User: The target is an LptF/LptG family permease from Gammaproteobacteria, possibly just one domain: MWHRQGDEYIHINAVQPGGKLTGVTRYVFDDQQRLLRSSFAQQALYQDGYWLLEDVVYTDLQERSTSTAQASSERWDVEISPQ

The starting antibody Fv is: VH: EVQLVESGGGLIQPGGSLRLSCAASGLTSGYPLMSWVRQAPGKGLEWVSVIITPPDTFYADSVKGRFTISRDNSKNTLYLQMNSLRAEDTAVYYCARQRGYLGSWGQGTLVTVSS VL: DIQMTQSPSSLSASVGDRVTITCQASQDISDYLNWYQQKPGKAPKLLIYDADKLQTGVPSRFSGSGSGTDFTFTISSLQPEDIATYYCQQDDDLEITFGQGTRLEIK

Predicted complex (target, then binder):
Amino acid sequence: MWHRQGDEYIHINAVQPGGKLTGVTRYVFDDQQRLLRSSFAQQALYQDGYWLLEDVVYTDLQERSTSTAQASSERWDVEISPQ
Amino acid sequence: EVQLVESGGGLIQPGGSLRLSCAASGLTSGYPLMSWVRQAPGKGLEWVSVIITPPDTFYADSVKGRFTISRDNSKNTLYLQMNSLRAEDTAVYYCARQRGYLGSWGQGTLVTVSS
Amino acid sequence: DIQMTQSPSSLSASVGDRVTITCQASQDISDYLNWYQQKPGKAPKLLIYDADKLQTGVPSRFSGSGSGTDFTFTISSLQPEDIATYYCQQDDDLEITFGQGTRLEIK
């Protein structure tokens, strides 16, 4: 399942009832459509008006280098209905 | 200016394999989106595959499991490995730089799958 | 899969005519729709992106409009060099799809 919001493309492995997404990949592009960051979250849980991404791994892409980071959770303001 | 040149097309028997190449020049460094689009003779355009980063690749259902897109950024070259070819894979294959839209296209390379 | 349906499949028009081609998406794609021109034996060329934005170097007689599911491509005054097949393409997702094409001929 794909969702697009501006220059960000989101791929979701599974949509589950009760406001849960499984396997959320986010691709963030610059104004020349080069990939700046990709991230993978094990799941996203709908909160009251936003999504909470859980167990997130980020890959930041630079011209000469690539770096990684992690977060146990991240607030995600995206226009995806929990339904 | 981005320039894309495809090569590797030809005549192949059903069940055969081919690898297409797309030599790119004028691309900025980094990970631009690159895709393959095909057009059967007298038919419309059909998207085949896109590569974002290895292993992040996506395929049309018609080629999934048979085709593999890849890139070698040190050579500025995009590849399409085509296995288990079928008659319906006969087409001109274009590589394109994707920006959401497809702004730069190669000239195409013809693949004919026939006994 | 987002299916794109173009109408008409082909049309014939005279030089100077206003030409309109429509494209319908199987779901709401916002304004994430592009238009291409393909002349015989050539690769497609982008004309319009994001429904209504003219690509650099494209003549102003070409225009686009629409949002959601219904989109229109217009040539305000047809020229002889506009003989081509025209395609719409959605980019609401990275697995893009094309319309089946509209073949335009000069009477």
């Amino acid at each position: 399942m794909w969702h697009r919001q501006g220059d960000e493309y989101i791929h979701i492995n599974a949509v589950q009832p009760g406001g849960k997404l499984t396997g959320v990949t986010r691709y963030v592009f610059d104004d020349q459509q080069r990939l700046l960051r990709s991230s993978f979250a094990q799941q996203a849980l709908y909160q009251d008006g936003y999504w909470l991404l859980e167990d997130v791994v980020y890959t930041d892409l630079q011209e000469r280098s690539t770096s990684t980071a992690q977060a146990s959770s991240e607030r995600w303001d995206v226009e995806i209905s929990p339904q | 200016e981005v320039q894309l040149v495809e090569s590797g097309g030809g005549l192949i028997q059903p069940g055969g394999s081919l690898r297409l190449s797309c030599a790119a020049s004028g691309l900025t460094s980094g990970y631009p989106l690159m895709s393959w689009v095909r057009q059967a003779p007298g038919k419309g355009l059909e998207w085949v595959s896109v590569i974002i980063t290895p292993p992040d690749t996506f395929y049309a259902d018609s080629v999934k499991g048979r085709f593999t897109i890849s890139r070698d950024n040190s050579k500025n070259t995009l590849y399409l490995q085509m296995n288990s070819l079928r008659a319906e894979d006969t087409a001109v294959y274009y590589c394109a730089r994707q920006r959401g839209y497809l702004g730069s296209w190669g000239q195409g390379t013809l693949v004919t799958v026939s006994s | 899969d987002i299916q794109m349906t173009q109408s008409p499949s082909s049309l014939s028009a005279s030089v100077g005519d206003r030409v309109t081609i429509t494209c319908q998406a199987s779901q709401d794609i916002s304004d994430y729709l592009n238009w291409y021109q393909q002349k015989p034996g050539k690769a497609p060329k982008l004309l319009i992106y994001d429904a209504d934005k003219l690509q650099t170097g494209v003549p102003s007689r070409f225009s686009g409009s629409g949002s959601g599911t219904d989109f229109t491509f217009t040539i305000s005054s047809l020229q002889p060099e506009d003989i081509a097949t025209y395609y719409c393409q959605q980019d609401d997702d990275l697995e893009i799809t094309f319309g089946q094409g509209t073949r335009l001929e000069i009477k």

How does it sit?

Expert: Numbering runs sequentially along each chain; binder residues carry HC or LC, and unprefixed residues are the target's. The HC loops meet Y27, F29, Q32, Q33, L35, L61 and E63, while the LC loops cover W2, R4, G6 and Y9. All structures and outcomes here are computed, and none has been measured.

User: HC T28 grazes Q32 and R34, HC D56 hydrogen-bonds to Y27, and LC D92 brushes H3, R4 and Y9. How does HC T28D/D56F with LC D92Q look for binding?

Expert: Unremarkable, with predicted binding about unchanged. HC D28 forms a salt bridge with R34 and HC F56 lies against Y27 and S38, perhaps offsetting lost hydrogen bonds. We keep the starting design.

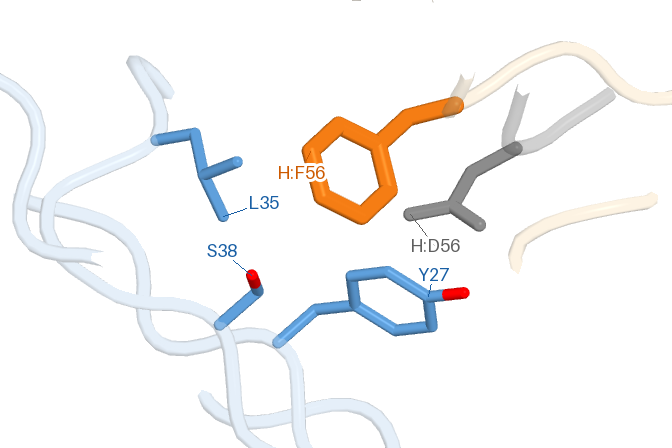
HC D56F near target Y27, L35 and S38, with the old side chain gray, the new orange and target residues blue. Throughout, dashed lines are the polar contacts of just the one model drawn; the text follows the consensus of the predictions, so the two can differ.

User: LC L94 rests on W2 and Y9, and LC D92 makes only glancing contact. Does LC D92T/L94I cost us anything?

Expert: No cost; modelled binding holds. LC I94 also reaches Y27, and a similar aliphatic side chain apparently serves equally well. Neither substitution is kept.

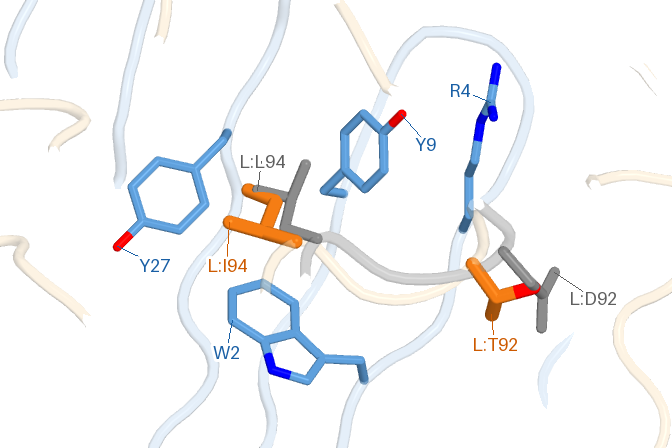
LC L94I/D92T near target W2, R4, Y9 and Y27.

User: LC Y32 lies against R4 and hydrogen-bonds to the G6 backbone. Is binding preserved with LC Y32E/L94A plus HC D56Q, which also alters the W2, Y9 and Y27 contacts?

Expert: No, it's predicted to fall sharply, and no reliable pose emerges. Stripping an aromatic ring and a leucine may remove too much packing, but the substitutions can't be separated.

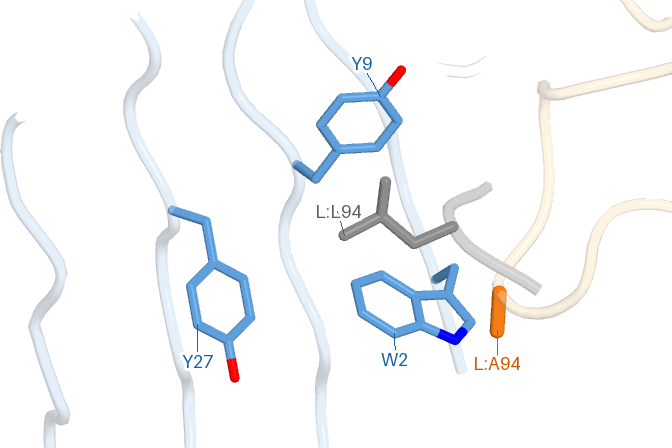
LC L94A laid onto the earlier pose, near target W2, Y9 and Y27.

User: HC G100 only skims Y9. How does HC G100F look?

Expert: Promising: predicted binding improves. The ring contacts R4, D7, Y9, F29 and Q33, probably filling space that glycine leaves empty, and LC D50 gains a salt bridge to R4. This becomes the working design.

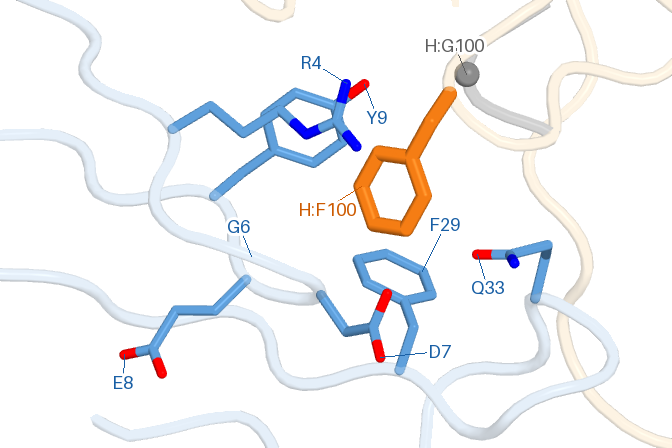
HC G100F among target R4, D7, Y9, F29 and Q33.

User: HC F58 touches W2, HC R99 touches Q33, and LC D92 now pairs backbones with R4. Does HC F58Y/R99Y with LC D92Y cost anything?

Expert: No, it gains binding in the prediction. HC Y58 hydrogen-bonds to Y27, HC Y99 bonds to D7 and meets F29, and LC Y92 adds packing on H3. Any of these could help, and all carry forward.

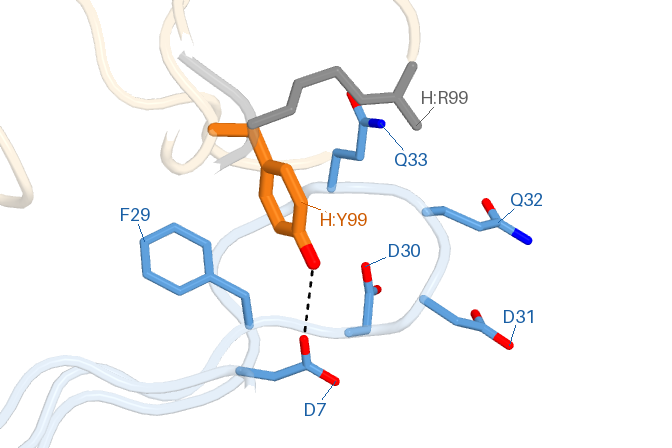
HC R99Y near target D7, F29 and Q33.

User: HC S29 contacts R34 and E63, HC G30 pairs backbones with E63, and HC Y31 does so with L35 while touching L61 and T66. Is binding preserved in HC S29D/G30I/Y31R?

Expert: Preserved and improved, as modelled. Both backbone pairings survive, HC I30 adds R64 and S65, and HC R31 stretches along L61, Q62 and E63. Broader packing may outweigh its like charge beside R34. The working design takes the whole set.

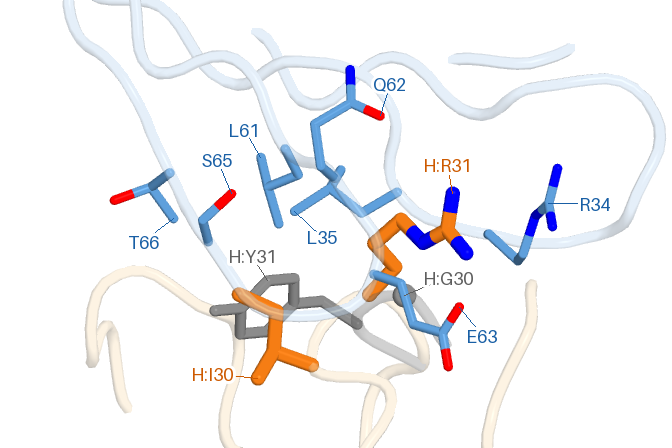
HC Y31R/G30I near target R34, L35, L61, E63 and S65.

User: LC Y32 still holds R4 and G6, and LC L94 holds W2 and Y9. How does LC Y32W/L94Y look?

Expert: Very poor; predicted binding deteriorates sharply. LC Y94 gains a hydrogen bond to W2, but LC W32 loses the one to G6. That loss or the extra bulk could be responsible.

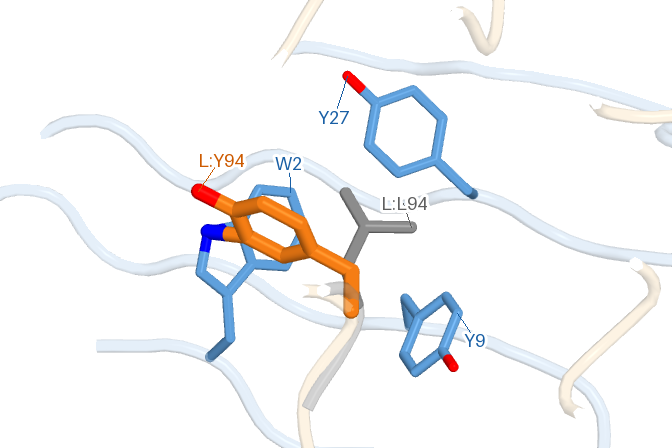
LC L94Y near target W2, Y9 and Y27.

User: HC Y58 engages W2 and Y27, HC F100 sits between R4, Y9 and F29, and LC D93 grazes W2 and Y9. Does HC Y58V/F100W with LC D93M cost anything?

Expert: Yes, much of the computed binding is lost. LC M93 reaches M1, but HC V58 leaves Y27 and hardly meets W2. HC W100 keeps most contacts, though it may fit less well.

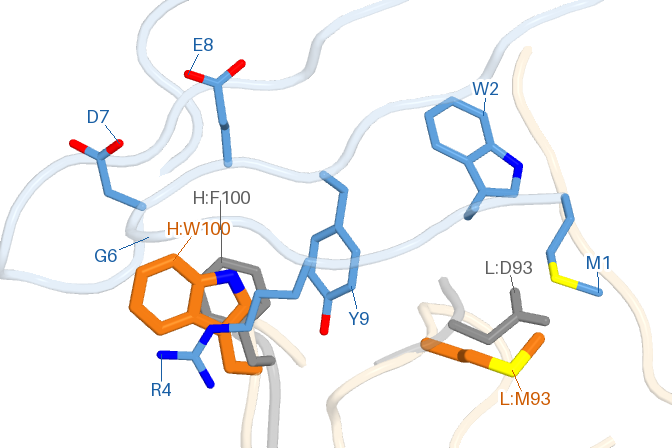
HC F100W and LC D93M near target M1, W2, R4 and Y9.

User: HC Y58 packs against W2 and Y27 and hydrogen-bonds to the latter. Is binding preserved in HC Y58F?

Expert: Yes, essentially preserved in the model. Both packing contacts remain, so the hydroxyl seems dispensable. The working design keeps tyrosine.

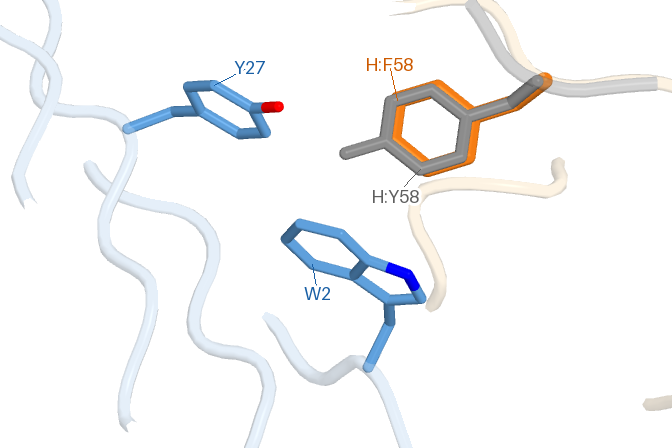
HC Y58F beside target W2 and Y27.

User: HC D29 touches E63, HC Y99 contacts D7, F29 and Q33, and HC F100 lies against Y9 and its neighbours. How does HC D29H/Y99H/F100W look?

Expert: Poor; predicted binding drops steeply. HC H29 shifts to R34, HC H99 keeps only Q33, and the backbone bonds to E63 and L35 vanish. HC W100 again accompanies a large loss, though it isn't isolated.

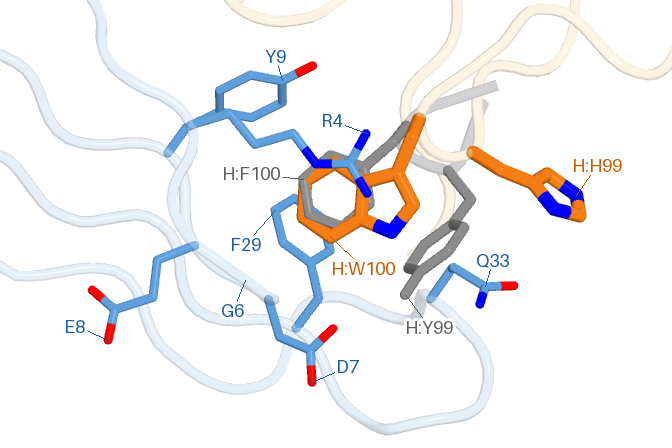
HC F100W/Y99H near target D7, Y9, F29 and Q33.

User: HC P54 has no persistent contact here. Does HC P54M cost anything?

Expert: No cost; computed binding holds. Methionine finds no lasting partner either, which probably explains it. Proline stays.

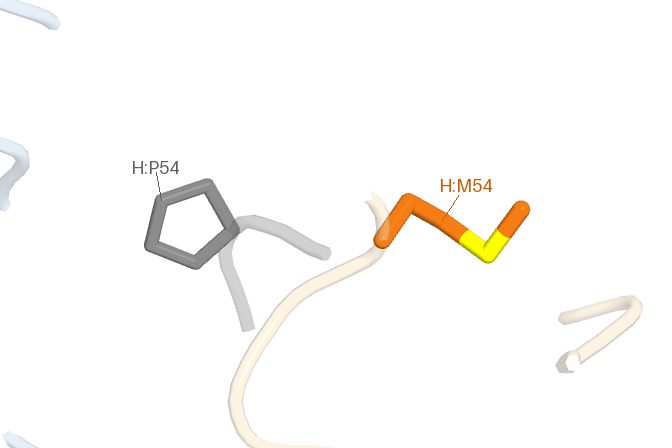
HC P54M, with the old binder laid onto the new pose and no target residue close enough to draw.

User: HC D56 and HC Y58 hydrogen-bond to Y27, and HC Y99 to D7. Is binding preserved in HC D56M/Y58L/Y99V?

Expert: Yes, essentially, by prediction. Those bonds disappear, but HC M56 packs against Y27, HC L58 against W2, and HC V99 against Y9 and F29. Nonpolar contact seems an adequate replacement. The working design is unchanged.

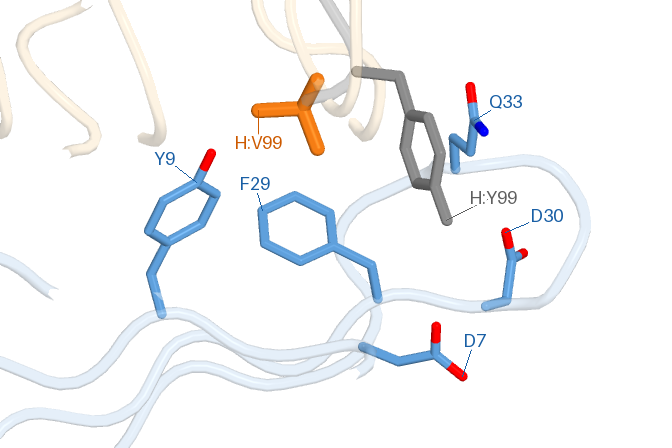
HC Y99V near target D7, Y9, F29 and Q33.

User: LC L94 sits against W2 and Y9. How does LC L94F look by itself?

Expert: Poor; modelled binding deteriorates. The same partners remain, so the contacts don't explain it. Together with the tyrosine variant, this suggests an aromatic ring fits badly here.

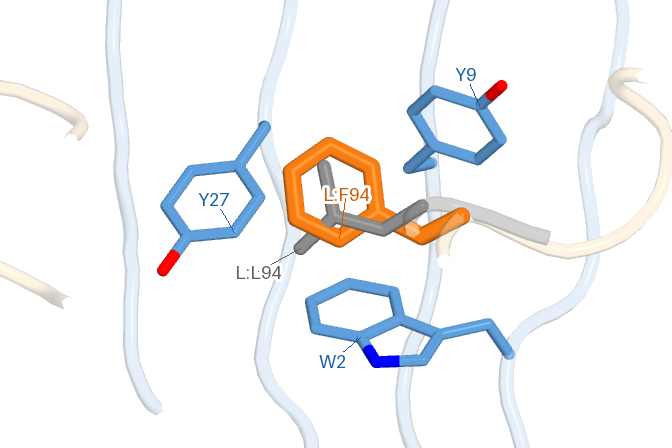
LC L94F near target W2, Y9 and Y27.

User: LC I96 just brushes Y9. Does LC I96V cost anything?

Expert: No, predicted binding holds. Valine's contact is equally faint, so the missing methyl probably matters little. Isoleucine stays.

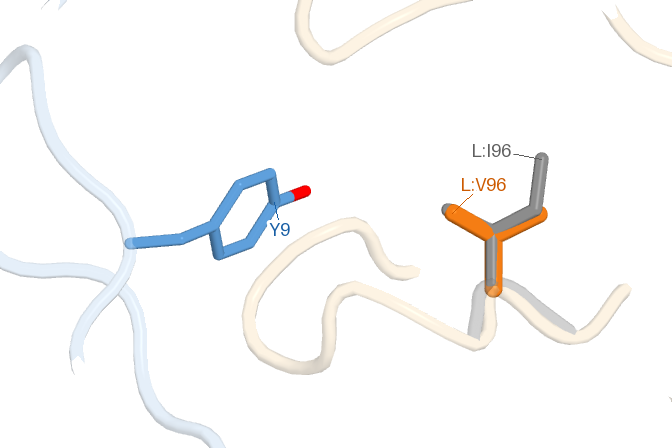
LC I96V beside target Y9.

User: HC P32 has no stable contact, while HC Y99 meets D7, F29 and Q33. Is binding preserved in HC P32D/Y99R?

Expert: Preserved and improved in the prediction. The restored HC R99 lies along Q33 and R34, and HC D32 grazes R34. The aspartate may offset the clustered positive charges, though its role isn't isolated. Both enter the working design.

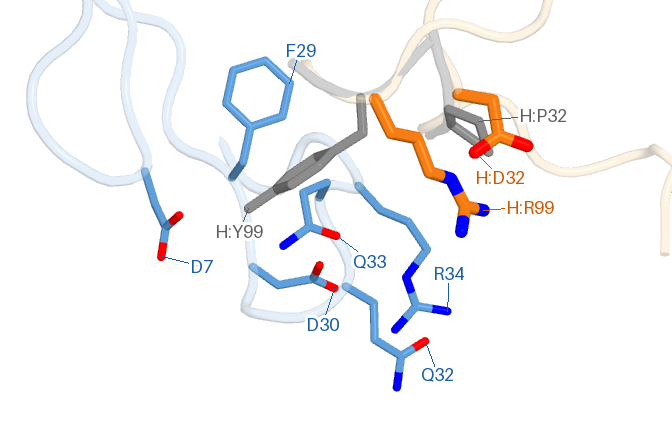
HC Y99R/P32D near target Q32, Q33 and R34.

User: HC R31 spans R34, L35 and L61 to E63, HC R99 touches Q33 and R34, and LC Y92 holds H3 and R4. How does HC R31F/R99L with LC Y92L look?

Expert: Poor; computed binding declines. HC L99 retains Q33, but HC F31 has no lasting contact and LC L92 only skims R4 and Y9. Neighbouring contacts with E63 and R64 also go, suggesting the first HC loop loses its hold.

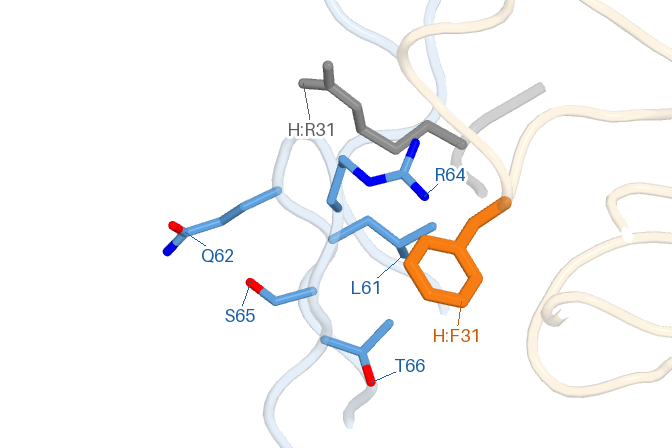
HC R31F, with the old binder laid onto the new pose, near target L61, Q62 and R64.

User: HC L33 rests on F29, and HC F100 contacts R4, D7, Y9, F29 and Q33. Does HC L33A/F100L cost anything?

Expert: Yes, predicted binding weakens. HC A33 no longer reaches F29, and HC L100 loses R4 and D7. Both smaller side chains probably leave gaps.

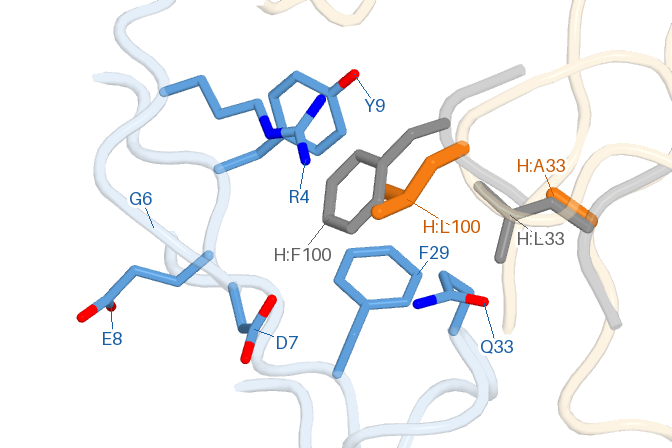
HC F100L/L33A near target R4, D7, Y9 and F29.

User: Which design comes out best, and what does this target want?

Expert: The best carries HC S29D/G30I/Y31R/P32D/F58Y/G100F and LC D92Y, and is predicted to bind far better than the start: VH: EVQLVESGGGLIQPGGSLRLSCAASGLTDIRDLMSWVRQAPGKGLEWVSVIITPPDTYYADSVKGRFTISRDNSKNTLYLQMNSLRAEDTAVYYCARQRFYLGSWGQGTLVTVSS VL: DIQMTQSPSSLSASVGDRVTITCQASQDISDYLNWYQQKPGKAPKLLIYDADKLQTGVPSRFSGSGSGTDFTFTISSLQPEDIATYYCQQDYDLEITFGQGTRLEIK

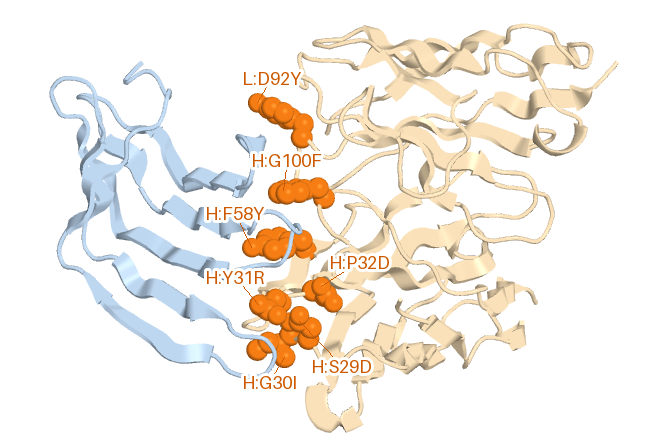
The final complex, target pale blue and binder pale orange, with side chains that differ from the start as orange spheres.

The predictions favor phenylalanine at HC 100, between R4, Y9 and F29, the only gain traced to a single substitution. They favor aliphatic leucine or isoleucine at LC 94, against W2 and Y9. Around R4, the best design has tyrosines at LC 32 and 92 and salt bridges from LC D50 and LC D91.

With support only from combined changes, they also favor HC I30 and HC R31 pairing backbones with E63 and L35, HC L33 on F29, and HC D32 together with HC R99 near R34. At HC 56 and 58, packing against Y27 and W2 appears to matter more than hydrogen bonding.

Avoid aromatics at LC 94. Be wary of replacing LC Y32, shrinking HC 58 to valine, or putting tryptophan or leucine at HC 100, since each appears only in combinations predicted to bind less well.